Substitutions in a nanobody against a DUF1059 protein

The target is a DUF1059 domain-containing protein from a Candidatus Bathyarchaeota archaeon: MSSITRKKKKVDNANLPVVECFCGAKILLVPNVKEMSRAIDAHAEVHAKKFKTKKEKDDEAEKVRDDLIMKILEKASEA

The starting nanobody, numbered sequentially along its chain, is: QVQLVESGGGLVQPGRSLRLSCAASGYISILSRMAWYRQAPGKQRELVASIIADFDIKYADSVKGRFTISRDNGKNTVYLQMNSLKPEDTAVYYCNVGYRGYWGQGTQVTVSS

A model of the two together, with the target as the first chain:
């Protein structure tokens, strides 16, 4: 039983914590570093799309990225 | 509160190699961007390389193919392997953690014939 369950990924995302961006979006905290980094970057890009120049887009993405990482660290300290 | 300490700088001849290390005291998230910057006399500080975890790596065009950034996740240490060094690489090299703006005091690299 357990080996088949592990192979099919028994992790239930509904129980994972979230952090909230200042825009109100909720970002699921997943235990995989690459997936977590990609989720952060994907959301930062949503904010960046509102700007016209590459410089403005990069600056906004970096601000959103730093904000989310800070909130993740704060959430981890609650444990 | 994070303290960053760079090491590994020195005087070398062109074409030689150096390996820089940056050790952090205190906690740094694996999601945080760690980076190397450099500043030559009379010039602005410029990004050399950055890394998130062990997979999101970026380089300045002037060092691509010659420099390699890496990160030891278990020790909060970032490295810069600098091969085929040129006089143009002469600068003070600084370690940085981007999300909180922490900087080291720098290590001098001098490439001179």
């Amino acid at each position: 039983m357990s080996s088949i369950t592990r192979k099919k990924k028994k992790v239930d995302n509904a129980n994972l914590p979230v952090v909230e961006c200042f825009c109100g979006a909720k970002i699921l905290l997943v235990p995989n570093v690459k997936e977590m980094s990609r989720a952060i970057d994907a959301h930062a890009e949503v904010h960046a799309k509102k700007f016209k120049t590459k410089k403005e887009k990069d600056d906004e993405a970096e601000k959103v990225r730093d904000d989310l990482i800070m909130k993740i660290l704060e959430k981890a300290s609650e444990a | 509160q994070v303290q960053l300490v760079e090491s590994g700088g020195g005087l070398v001849q062109p074409g030689r190699s150096l390996r820089l290390s940056c050790a952090a005291s205190g906690y740094i998230s694996i999601l945080s961007r760690m980076a190397w910057y450099r500043q030559a006399p009379g010039k602005q500080r410029e990004l050399v390389a950055s890394i998130i975890a062990d997979f999101d790596i970026k380089y300045a065009d002037s060092v691509k193919g010659r420099f390699t950034i890496s990160r030891d996740n278990g020790k909060n240490t970032v490295y810069l392997q600098m091969n085929s060094l040129k006089p143009e690489d002469t600068a003070v090299y600084y370690c940085n953690v981007g999300y909180r703006g922490y900087w080291g005091q720098g290590t001098q690299v001098t490439v001179s014939s």

All structures and changes in binding described here are computed, and none has been checked by experiment.

The binder's I30 touches target V33, while its L31 lies against target M36, S37, I40 and I69 and makes a backbone hydrogen bond to R65. Is the I30G, L31F variant a poorer binder than the starting design? Yes, it is predicted to be poorer. It cannot be placed reliably on the target, so its contacts are unknown. Glycine may loosen the loop, or phenylalanine may fit badly.

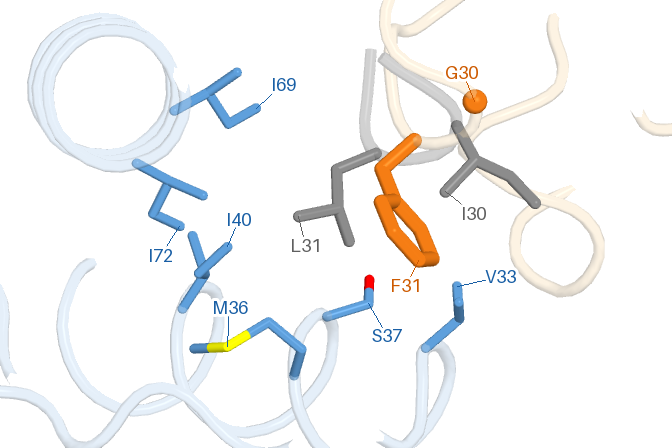
I30G and L31F overlaid on the earlier pose near target V33, M36 and I40, with old side chains gray, new ones orange and target residues blue. Each close-up shows one of several predicted models, with close polar atoms joined by dashes; the text follows the consensus of the predictions, so the two can differ.

The binder's S29 rests on target L73, and its Y99 grazes target D66. How do S29F and Y99R affect the bound state? The modelled complex is destabilised. No clear arrangement emerges, so contacts cannot explain why these plausible pairings fare badly together.

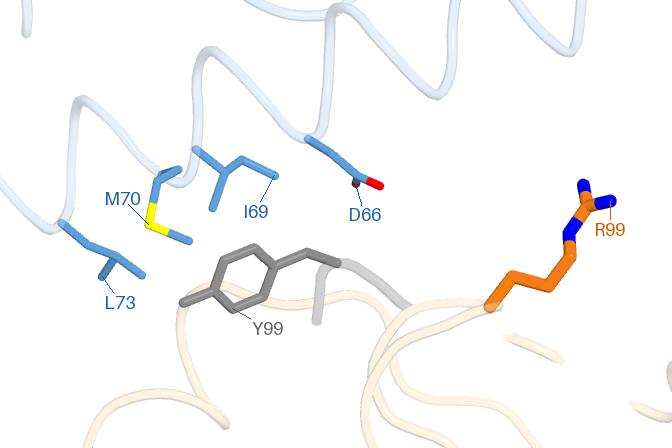
Y99R overlaid on the earlier pose near target D66, I69 and M70.

The binder's F55 meets target K34 and S37, and its R100 meets target M70. Would ordering F55Y with R100E give you a better binder? No, the prediction is a worse one. Its position is uncertain, and either the added hydroxyl or the reversed charge could be responsible.

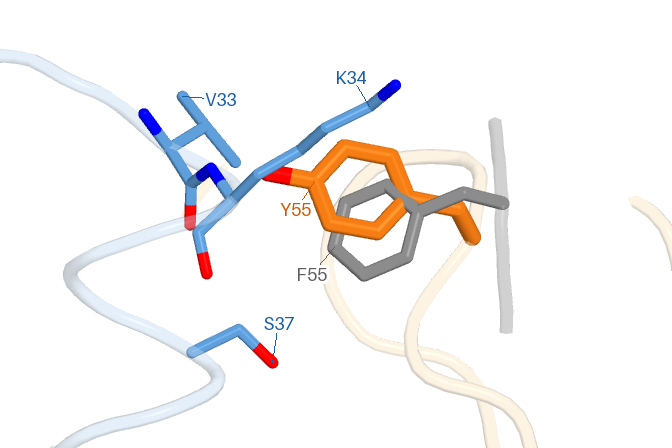
F55Y beside target V33, K34 and S37.

The next trial pairs F55Y with I30L, at the binder position touching target V33. Good idea or bad? Bad, as predicted binding drops, again without a dependable structure. Both tyrosine variants lose, which casts suspicion on the hydroxyl without isolating it.

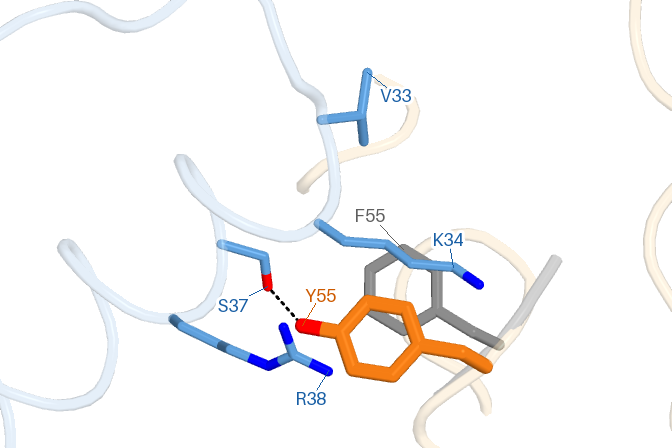
F55Y beside target V33, K34, S37 and R38.

L31Q changes the binder leucine lying against target M36 and I40, and R100F changes the arginine on target M70. Is this variant a poorer binder? Yes, it is computed to be poorer. Its contacts are unresolved, but polar glutamine plausibly suits that greasy patch less well than leucine.

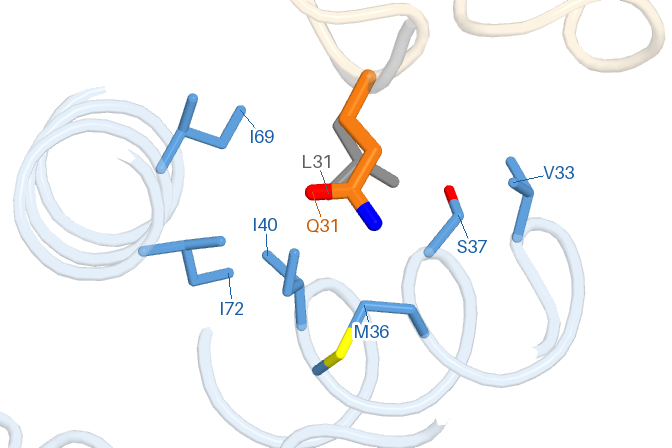
L31Q overlaid on the earlier pose near target M36, I40 and I69.

In the binder's CDR1 loop, S29 touches target L73 and S32 only brushes target I69. What do S29Y and S32R do to the bound state? They greatly stabilise it in the prediction, and this variant becomes the current lead.

Y29 covers target I69 and L73, while R32 lies against I69 and forms a salt bridge with target D66. The larger side chains probably supply hydrophobic burial and charge pairing that serine cannot, though their shares are inseparable. Elsewhere, binder L31 trades target I69 for V33, binder I52 reaches target R65, and binder Y99 hydrogen bonds to target D59. Binder Y27 leaves target L73, and binder R33 is no longer near the like charge of target R65.

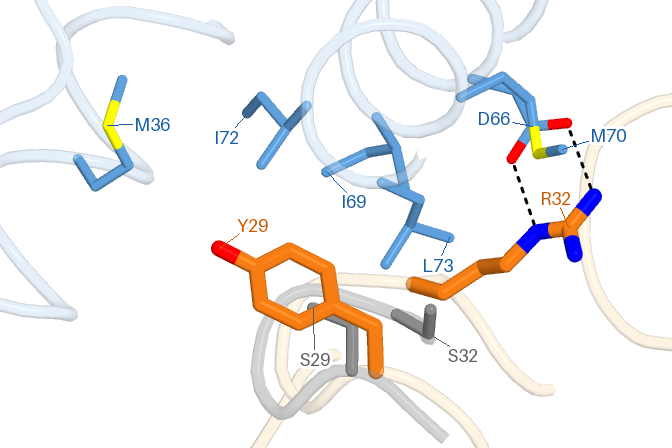
S29Y and S32R beside target D66, I69 and L73.

The binder's Y29 now covers target I69 and L73, and its L31 meets target V33, M36 and S37. Would ordering Y29S with L31F improve on the current lead? No, expect a far worse binder. It has no trustworthy placement. Losing the tyrosine's packing may combine with an awkward ring at position 31.

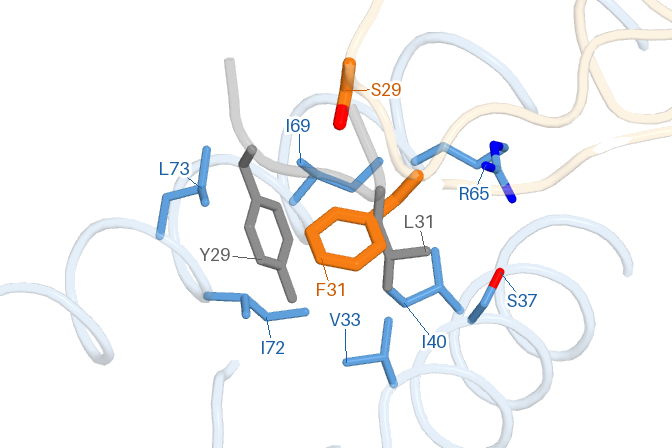
Y29S and L31F near target V33, S37, I69 and L73.

In CDR2, the binder's F55 lies across target V33, K34 and S37, while its D56 sits near the similarly negative target D41. Are F55Q and D56T a good idea? No, predicted binding falls. Neither new residue keeps a consistent contact, suggesting that the lost aromatic packing outweighs any relief from repulsion.

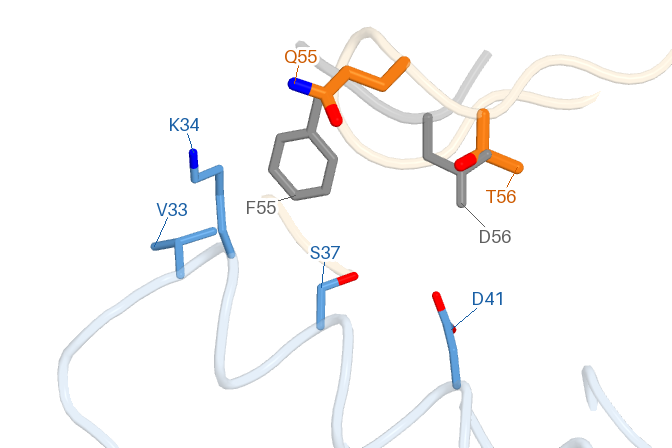
F55Q and D56T near target V33, K34, S37 and D41.

The binder's I52 leans on target R65, and its R100 hardly reaches target D59. Is the I52V, R100K variant a poorer binder than the current lead? No, it is predicted to be better, and both substitutions are carried forward. V52 still touches target R65, and K100 has no lasting partner. These contacts do not explain the gain.

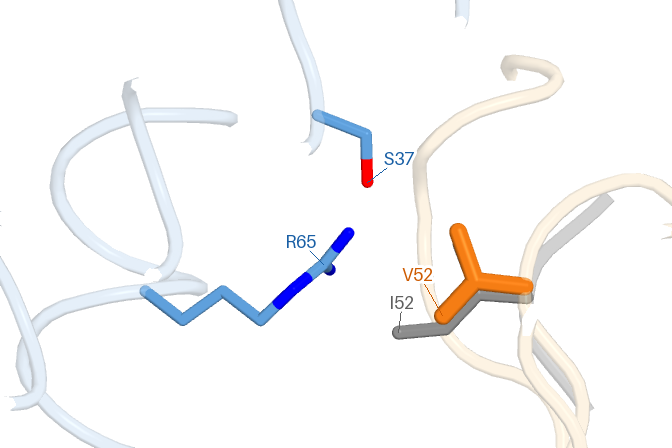
I52V beside target S37 and R65.

Y29N replaces the binder's ring on target I69 and L73, while L31F replaces its leucine on target V33, M36 and S37. How does the bound state respond? It is computed to be strongly destabilised, with no definite geometry. Small, polar asparagine is probably a poor cover for hydrophobic residues, and L31F again features in a loss.

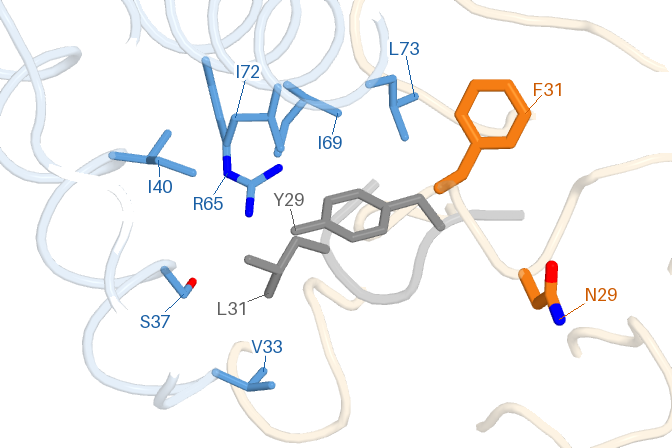
Y29N and L31F overlaid on the earlier pose near target V33, I69 and L73.

The binder's R33 forms a salt bridge with target E62, and its L31 sits against target V33, M36 and S37. Would ordering L31M with R33D get you a better binder? No, a much worse one is predicted. The complex is unresolved, but aspartate would likely turn attraction to target E62 into repulsion. Methionine's part is unknown.

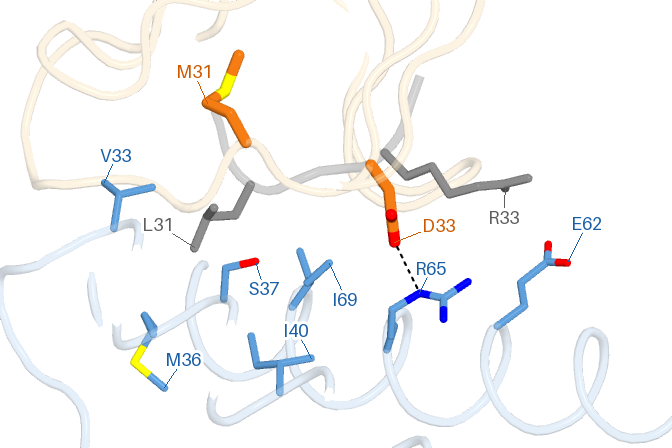
L31M and R33D near target M36, S37, E62 and R65.

Y29R and F55R replace two binder rings, one on target I69 and L73, the other on target V33, K34 and S37. Good idea or bad? Bad, with a steep fall in predicted affinity and no credible placement. Arginine may be a poor match for the hydrophobic surface at the first site and for positive K34 at the second.

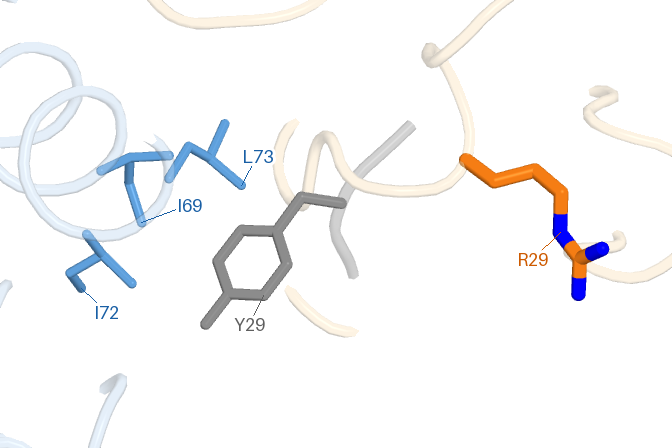
Y29R overlaid on the earlier pose near target I69, I72 and L73.

Y29F removes the hydroxyl from the binder's ring on target I69 and L73, and D56R reverses the charge near target D41. Is this a poorer binder? No, it is predicted to be about equivalent, so the current lead stays.

F29 touches target I69, I72 and L73, and binder L31 regains target I69. R56 forms salt bridges with target D41 and E62 but also presses against positive R65. That repulsion, or the cost of drawing charges out of water, may cancel the benefit.

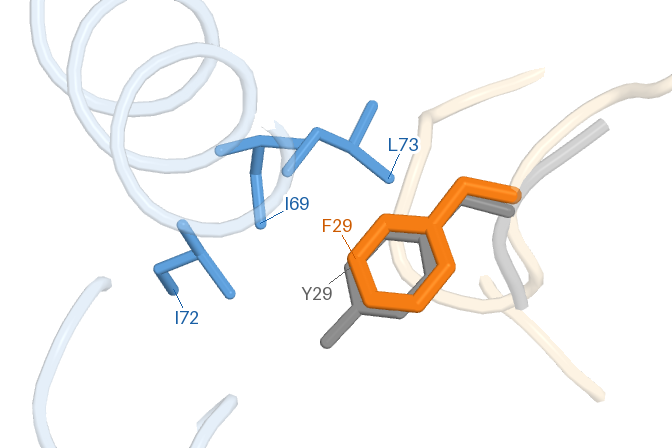
Y29F beside target I69, I72 and L73.

The binder's R32 and R33 pair with target D66 and E62, respectively. How would you describe the effect of R32E and R33N on the bound state? It is severely destabilised in the model. No reliable contacts emerge, but neither replacement can form a salt bridge with an acid, and glutamate probably repels target D66.

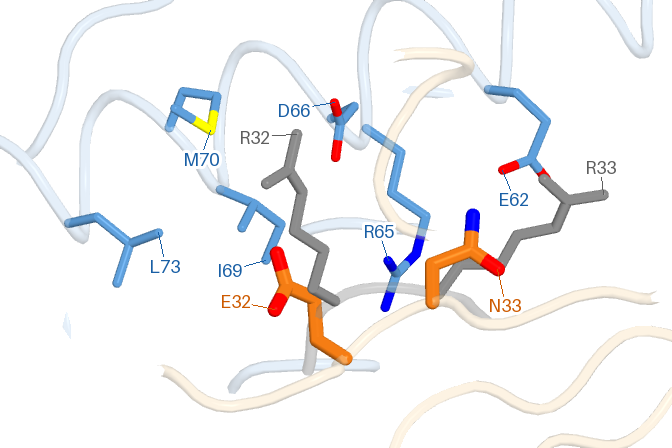
R32E and R33N overlaid on the earlier pose near target E62, R65 and D66.

In CDR3, the binder's Y99 lies along target D59, E62, K63 and D66, hydrogen bonding to the first and last. Its F55 still covers target V33, K34 and S37. Would ordering F55W with Y99E give a better binder? No, it is expected to be far worse, and its position is undetermined. Glutamate likely fares badly among the target's acids, and tryptophan may be too bulky.

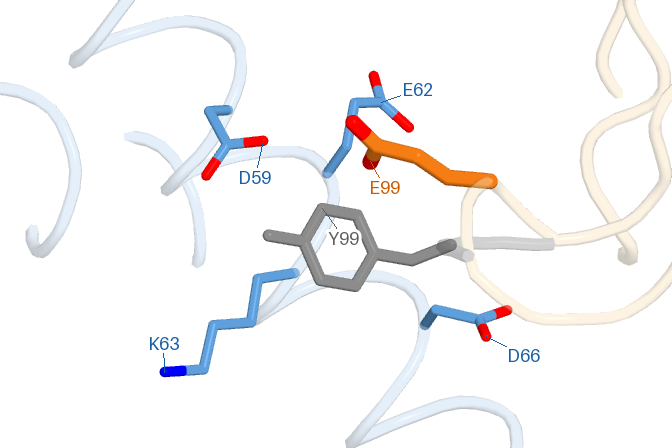
Y99E overlaid on the earlier pose near target D59, E62, K63 and D66.

L31V and F55G shrink two binder side chains that both touch target V33 and S37. Is that a good move for binding? No, predicted binding drops sharply. No convincing complex emerges, perhaps because valine has less reach and glycine offers no side chain to pack.

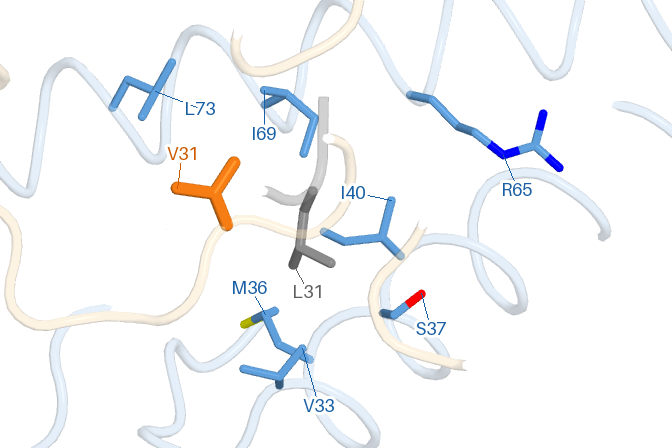
L31V near target V33, M36, S37 and I40.

The best design overall carries S29Y, S32R, I52V and R100K. It is predicted to bind far better than the start, with moderate confidence in its modelled interface. Its sequence is: QVQLVESGGGLVQPGRSLRLSCAASGYIYILRRMAWYRQAPGKQRELVASIVADFDIKYADSVKGRFTISRDNGKNTVYLQMNSLKPEDTAVYYCNVGYKGYWGQGTQVTVSS

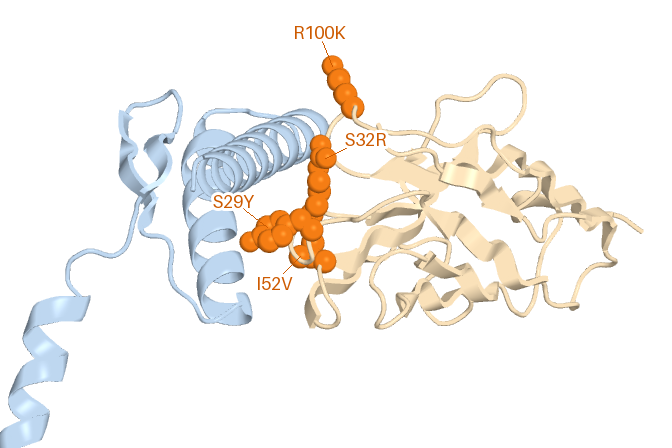
The final complex, with the target pale blue, the binder pale orange and the side chains that differ from the start as orange spheres.

Against this target, the predictions favor hydrophobic packing alongside positive charges that face its acids. In CDR1, that means an aromatic residue at 29 over target I69 and L73, leucine at 31 against target V33, M36 and S37, and arginines at 32 and 33 for target D66 and E62. The other loops contribute phenylalanine at 55 across target V33, K34 and S37, and tyrosine at 99 hydrogen bonding to target D59. Valine at 52 and lysine at 100 are favored as a pair, for unclear reasons.

The predictions argue against acids at binder positions 32, 33 and 99, small or charged replacements for the ring at 29, and every tested replacement of L31 or F55. Extra salt bridges from position 56 bring no evident gain. Because all substitutions come in pairs, each of these single-position preferences remains an inference.